# Editing a minibinder against a GrpB family protein

A phenylalanine on one of the target's strands lay beneath the third helix of our starting design, a 66-residue minibinder. The target was a GrpB family protein from the Parcubacteria group.

Target sequence: MKELDKNIKRKYSFSEYDPNWKAQFSSIENFLTNIFGNKATKIEHVGSTSIEGMKAKPLIDVLVAVEKVEAFDKEKQAIVEAGYEWGENYIAPNTLLFFKLGPDGEKLENIHVCEIESAKARQFIIMRDYLRTHPEKARDYSDLKQRNVELYPNDYPAYREAKTAFLNQLELEAYEWFKTIRLDIRI

Starting binder: SEITKEEAIELIEELIELAKEYGNENAVEKLEKALKENPDDLEKLKRAVRNAVHVYLDDDVRFFLN

In silico complex, binder last:
């Protein structure tokens, strides 16, 4: 029970935007480019650390967008040998997840391998691009996260749950915005 | 400090019960398999714990959250 609570109700880091996150992404991007080659249609910095000025956990999310998810046995081996763990029970169809932990057991990096046309790849890109182009929304989300850290400094699941309603609404707004810019581009 | 093999097994059993409460059948299946196949392999048992905590039971992976 106490050990389970430590693993579930864990402490987490939270910080101001760190410009070094761009350099961390670039290093991971180079590593993944060497592994996937032209099988990766895109390798993108996603998640909160991809939004300049955003307060976040210092956890780098990387999207590797491919035409089709295959076994990727050689790629998996290379990623695992570099210190990542393969998330074997990741339940999103046609998605691979690799994660990297620091010496204190806190997650430092997620690598999401998704098909370029998948709902998940679209979600990552649309949410990132919406927040990058709407500083007021990015600030609102950043401020919400700061308040949640203050309320739940030692309870990561509670911090996460307290963001859910905001993120659901933000996603609706971002998808509507994306439809609008697609129509404008076509005109 | 390092957890023992016995502590890892007990933690996995507790994580299985938590996954059942959440209705997460995939997590239950993967954790039960890990326990059955690796009863004496501490490193694989620890890996199963990390996967449960950071993947199966971590909604942030689903929602682009940090």
């Amino acid at each position: 029970m106490k050990e389970l609570d430590k693993n579930i109700k864990r402490k987490y880091s939270f910080s101001e935007y760190d410009p070094n996150w761009k350099a961390q992404f670039s290093s991971i991007e180079n590593f993944l480019t060497n592994i996937f080659g032209n099988k990766a249609t895109k390798i993108e910095h996603v998640g909160s650390t991809s939004i300049e000025g955003m307060k976040a956990k210092p956890l780098i999310d990387v999207l590797v967008a491919v035409e089709k998810v295959e076994a990727f046995d050689k790629e998996k081996q290379a990623i695992v040998e570099a210190g990542y763990e393969w998330g074997e029970n990741y339940i999103a169809p046609n998605t691979l997840l690799f994660f990297k932990l620091g010496p204190d057991g806190e997650k430092l990096e997620n690598i999401h391998v998704c098909e370029i046309e998948s709902a998940k790849a679209r979600q990552f890109i649309i949410m990132r691009d919406y927040l990058r182009t709407h500083p007021e929304k990015a600030r609102d989300y950043s401020d919400l996260k700061q308040r949640n850290v203050e309320l739940y400094p030692n309870d990561y699941p509670a911090y996460r749950e307290a963001k859910t309603a905001f993120l659901n609404q933000l996603e609706l707004e971002a998808y509507e915005w994306f439809k609008t810019i697609r129509l404008d581009i076509r005109i | 400090s390092e957890i023992t093999k016995e502590e890892a097994i007990e933690l996995i059993e507790e994580l299985i019960e938590l996954a059942k409460e959440y209705g997460n059948e995939n997590a239950v299946e993967k954790l039960e398999k890990a326990l059955k196949e690796n009863p004496d392999d501490l490193e694989k048992l620890k890996r199963a714990v990390r996967n449960a905590v950071h993947v199966y039971l971590d909604d942030d992976v689903r929602f682009f959250l940090n």

Every structure and every effect on binding here was computed, not measured. Each round edited the best design so far, the parent, and was compared with it.

## F64G/N66H

After F64G/N66H, the binder was predicted to bind tighter. In its tail, G64 traded the phenylalanine's contact with target F124 for a backbone hydrogen bond to S48. H66, the last residue, added hydrogen bonds to target D61 and N110 and lay against L59. Glycine's flexibility may have let the tail settle, though neither edit was tested alone. Both were kept.

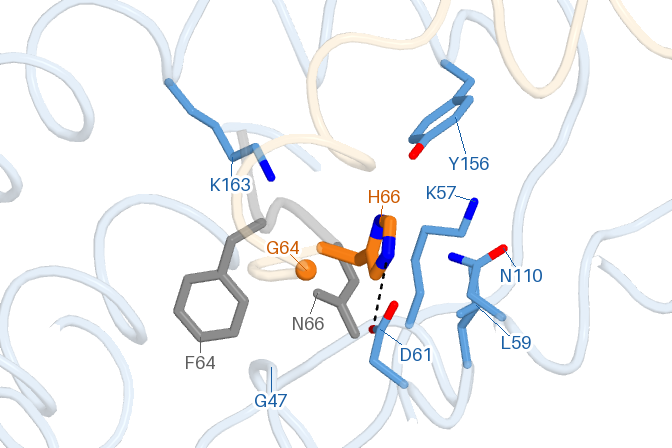
F64G/N66H near target K57, L59, D61 and N110, with old side chains gray, new ones orange and target residues blue. Dashes in these pictures mark polar contacts in a single prediction; the text counts only contacts that most of the models share.

## R50W/V53L

As for R50W/V53L, the binder was expected to bind worse, and the model could not place it reliably. In helix 3, R50 had formed a salt bridge with target E85, while V53 only grazed N7, I8 and R10. Tryptophan cannot supply that charge, but without a trustworthy structure the cause stayed uncertain. The parent stood.

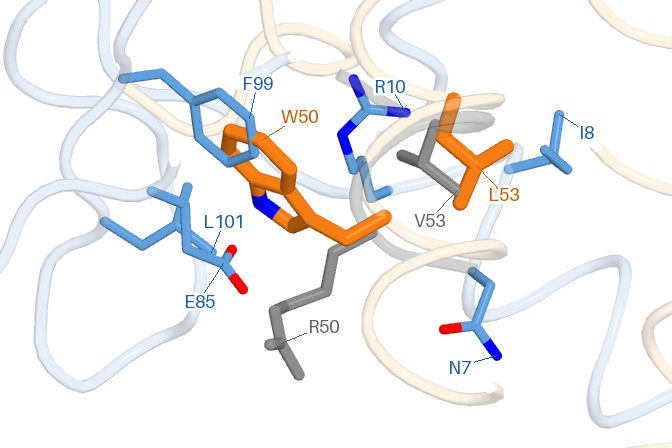
R50W/V53L laid onto the earlier design's pose, near target I8, E85 and L101.

## N51V/G64F

Relative to the parent, N51V/G64F was predicted to bind about the same. V51, in helix 3, touched target G87 as well as F99. The restored F64 reached target I91, H112 and F124, but the backbone bond to S48 went, as did H66's bonds to K57 and N110. Gains and losses may have cancelled, and neither edit was kept.

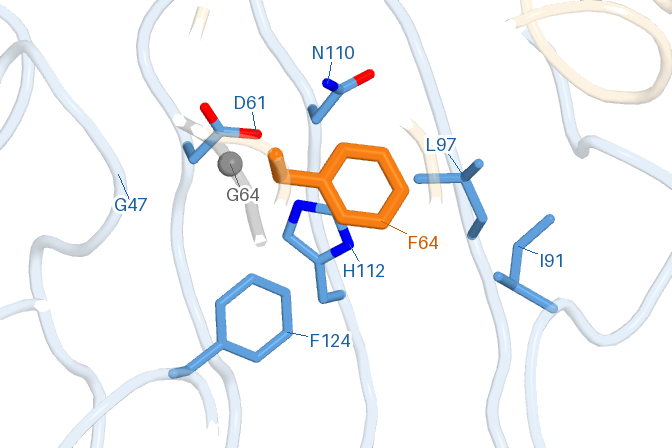
G64F near target I91, H112 and F124.

## L57S/D58E

When L57S/D58E was introduced, the modelled complex was weaker, and its arrangement doubtful. At the end of helix 3, L57's backbone had bonded to target R160, and neighboring D58 had bridged K107 and R160. Glutamate keeps the charge but reaches farther, which might have mattered, as might losing the leucine. We stayed with the parent.

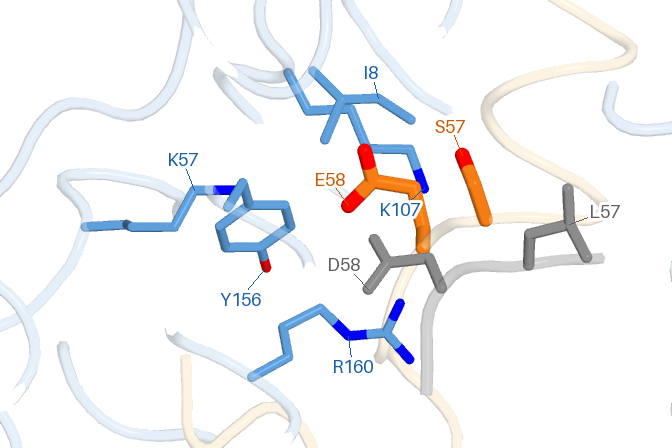
L57S/D58E near target K107, Y156 and R160.

## N51V/R62K

The next change was N51V/R62K, and the predicted hold on the target was tighter. V51 again met target G87 and F99, a plausible nonpolar fit. In helix 4, K62 kept the backbone bond to target K120 and exchanged arginine's hydrogen bond to N168 for a salt bridge with E171. Either could have helped, and both went forward.

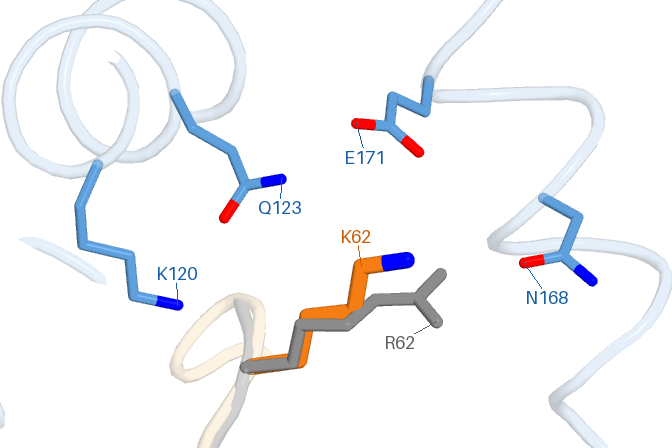
R62K near target K120, N168 and E171.

## L18E/Y22K

After L18E/Y22K, the computed binding was tighter. In helix 1, E18 swapped leucine's contact with target I8 for a salt bridge with K9, and K22 paired with target E161, where tyrosine had found no lasting partner. Meanwhile target L4 passed from binder L11, E14 and L15 to I3, K46 and V49. Charge pairing or that repacking could explain the result. This became the parent.

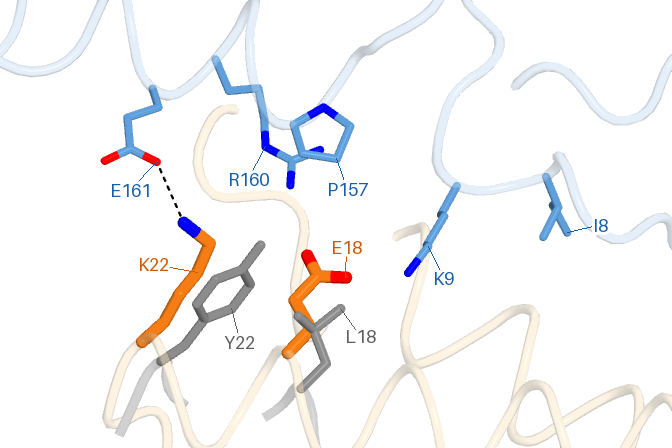
L18E/Y22K near target I8, K9, R160 and E161.

## V51N/H66G

As for V51N/H66G, the binder ended up binding far worse in the prediction. N51 merely brushed target F99, against which valine had rested. G66 still made backbone bonds, but lost histidine's packing with target K57 and L59 and its bond to D61. Both side chains may have mattered, and the parent retained them.

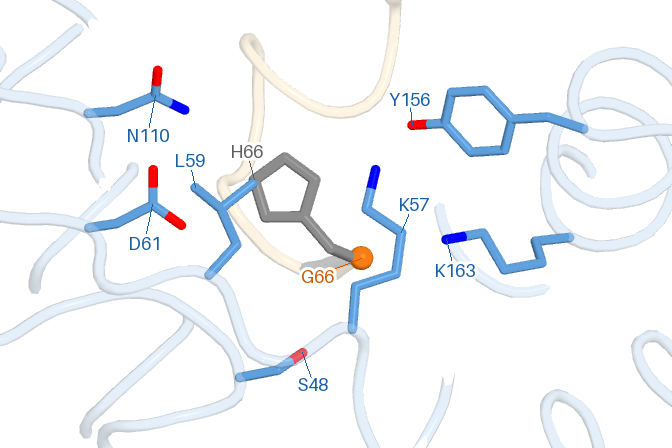
H66G near target K57, L59, D61 and N110.

## R47S/R50L

Relative to the parent, R47S/R50L was expected to bind far worse. Both helix 3 arginines had formed salt bridges with target E85, and R47 had also bonded to the W86 backbone. S47 found no stable partner, while L50 touched target L4 and L101. Nonpolar contact apparently could not replace the charge pairing, and the edits were dropped.

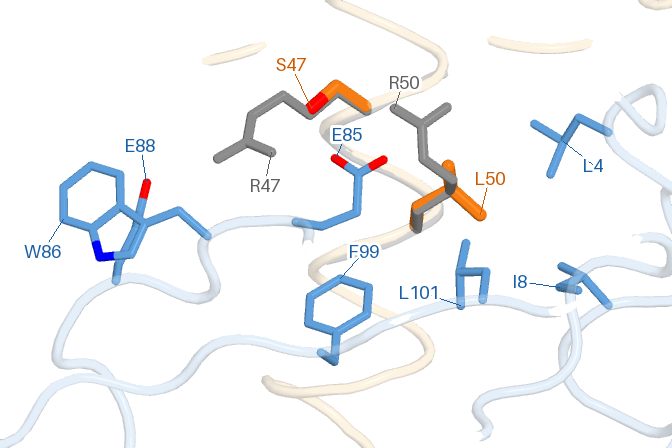
R47S/R50L near target E85, W86 and L101.

## L15V/L65R

When L15V/L65R was introduced, the predicted complex was much weaker. L15, in helix 1, had hardly touched the target, and V15 made no lasting contact. In the tail, however, L65 had nestled among target G47, M127, L131, Y141 and L167. Of these, R65 kept only L167, and it paired with E171, which binder K62 lost. Vacating that largely nonpolar pocket was the likelier cost. Neither edit survived.

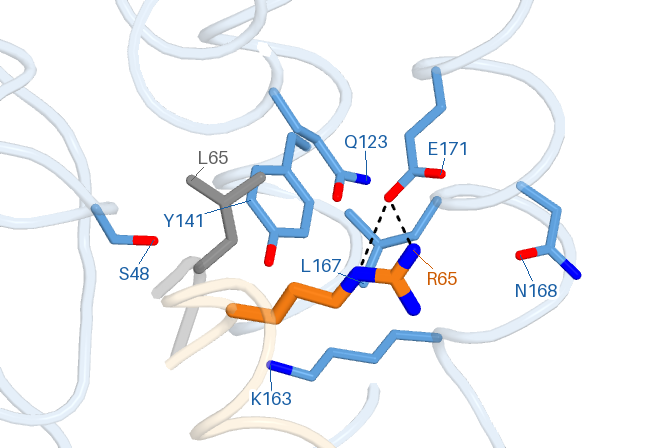
L65R near target Y141, K163, L167 and E171.

## L11Y/K62W

With L11Y/K62W, the modelled hold on the target was looser. Y11, in helix 1, made firmer contact with target I8. W62 lay against target I91, K120 and Q123 but gave up the salt bridge to E171. The added bulk may not have repaid the lost charge, so the parent remained.

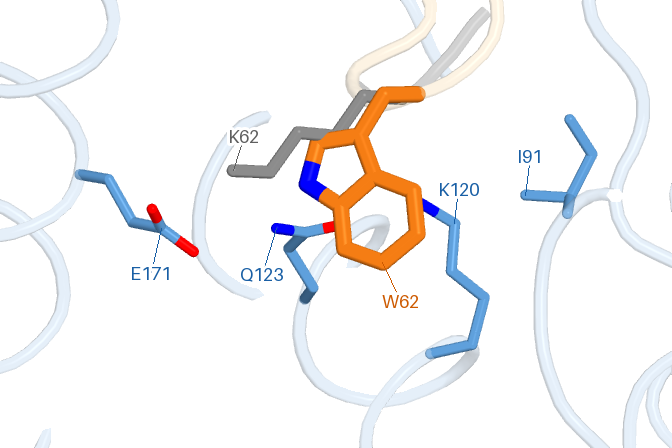
K62W near target I91, K120, Q123 and E171.

## V49I/F63Y

After V49I/F63Y, the binder was predicted to bind about as before. I49, in helix 3, touched target L4 and I8 just as valine had. Y63, in helix 4, kept phenylalanine's contacts with target Q123, M127, L167 and E171, adding a hydrogen bond to E171. That bond brought no evident benefit, perhaps because water competes for such partners. Neither edit was adopted.

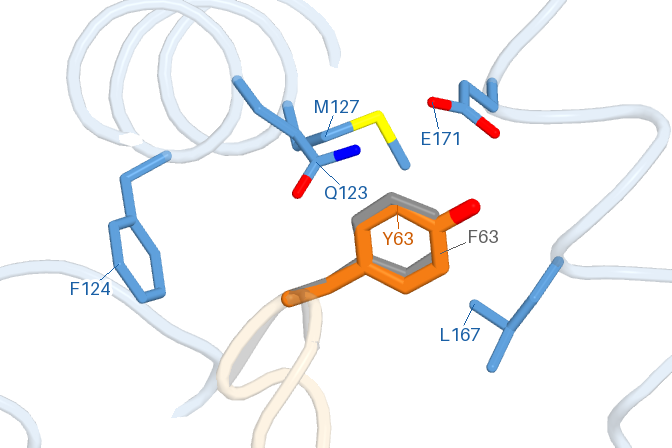
F63Y near target Q123, M127, L167 and E171.

## N26V/K30F

As for N26V/K30F, the binder came out binding better in the model. Neither helix 2 position had held a steady contact, and afterwards V26 only skimmed target N89. Elsewhere, binder V55 gained target G87, Y56 bonded to the E88 backbone and D58 bridged R160, while R47 lost E85 and W86. The edited residues' own contacts did not explain the gain, which may have been indirect. Both were carried forward.

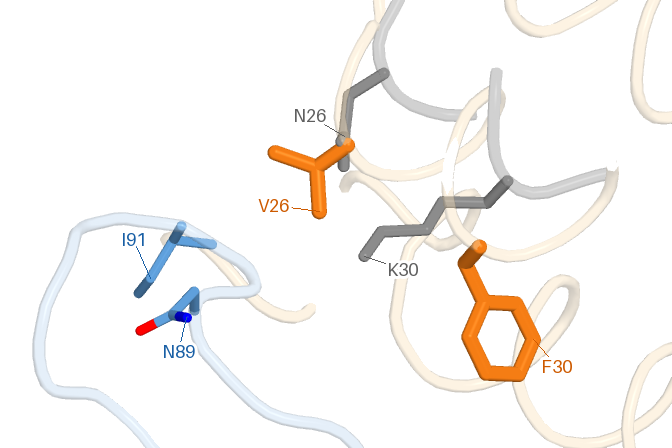
N26V/K30F near target N89 and I91.

## N38H/V49I

Relative to the parent, N38H/V49I had about the same predicted binding. Binder position 38, in a loop, stayed clear of the target with either residue. I49 lost target L4 and only brushed I8, again suggesting that the extra carbon offered little. The parent was unchanged.

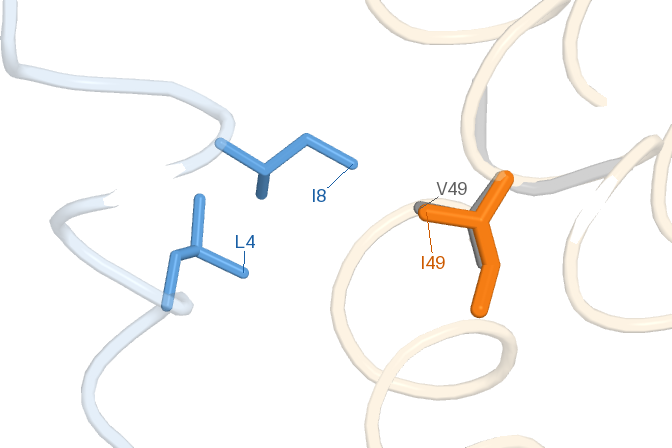
V49I near target L4 and I8.

## V49Q/L57Y

When V49Q/L57Y was introduced, the computed complex was weaker. Q49 kept target L4 but lost I8, plausibly because a polar amide suits that nonpolar patch poorly. Y57 preserved the backbone bond to target R160, although binder D58 lost its hydrogen bond to Y156. Either edit could have been responsible, and both were discarded.

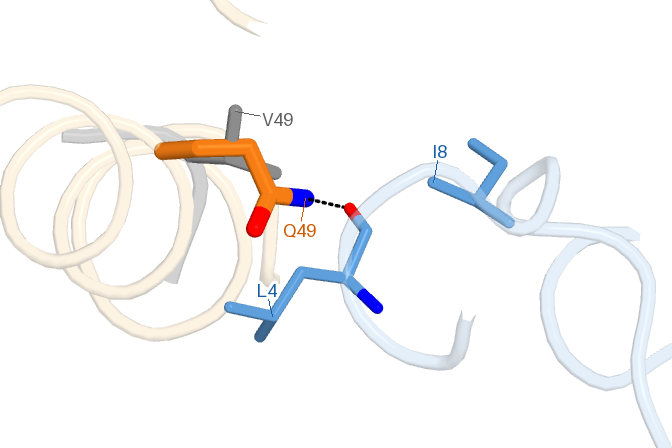
V49Q near target L4 and I8.

## L57Q/K62E

With L57Q/K62E, the predicted hold on the target was far looser. Q57 kept the backbone bond to target R160. K62 had by now only grazed its neighbors, including target E171, whereas E62 bridged K163 and touched L167. Binder Y56 and D60 lost their hydrogen bonds to target E88 and Y156. The reversed charge may have shifted helix 4, though Q57 could have contributed. The parent stood.

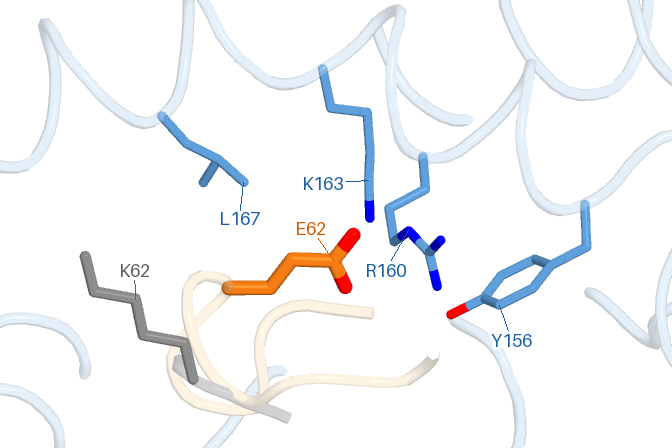
K62E near target R160, K163 and L167, with the old binder laid onto the new pose.

## What this target wants

The best design came from the N26V/K30F round and also carried L18E, Y22K, N51V, R62K, F64G and N66H. It was predicted to bind far better than the start, with a confidently modelled interface.

Final binder: SEITKEEAIELIEELIEEAKEKGNEVAVEFLEKALKENPDDLEKLKRAVRVAVHVYLDDDVKFGLH

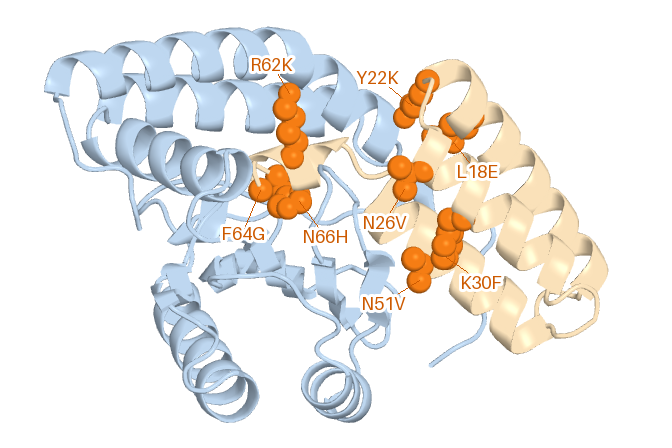
The whole final complex, with the target pale blue, the binder pale orange and side chains that differ from the start as orange spheres.

Because edits came in pairs, single-position preferences remain inferences. In the binder's tail, the predictions favor flexible G64, nonpolar L65 in the pocket by target M127 and Y141, and H66 bonding to D61 and N110. Just before it, they favor lysine at 62 and an aromatic ring at 63.

Along helix 3, they favor compact nonpolar residues: valine or isoleucine at 49 by target L4 and I8, and V51 and V55 against F99, alongside H54. They also favor matched charges, with binder R50 facing target E85, D58 facing K107 and R160, and E18 facing K9.

They argue against stripping both helix 3 arginines, putting charge at 65, removing the side chain at 66, or placing tryptophan or glutamate at 62. Every variant replacing L57 also fared worse, although its contacts did not show why.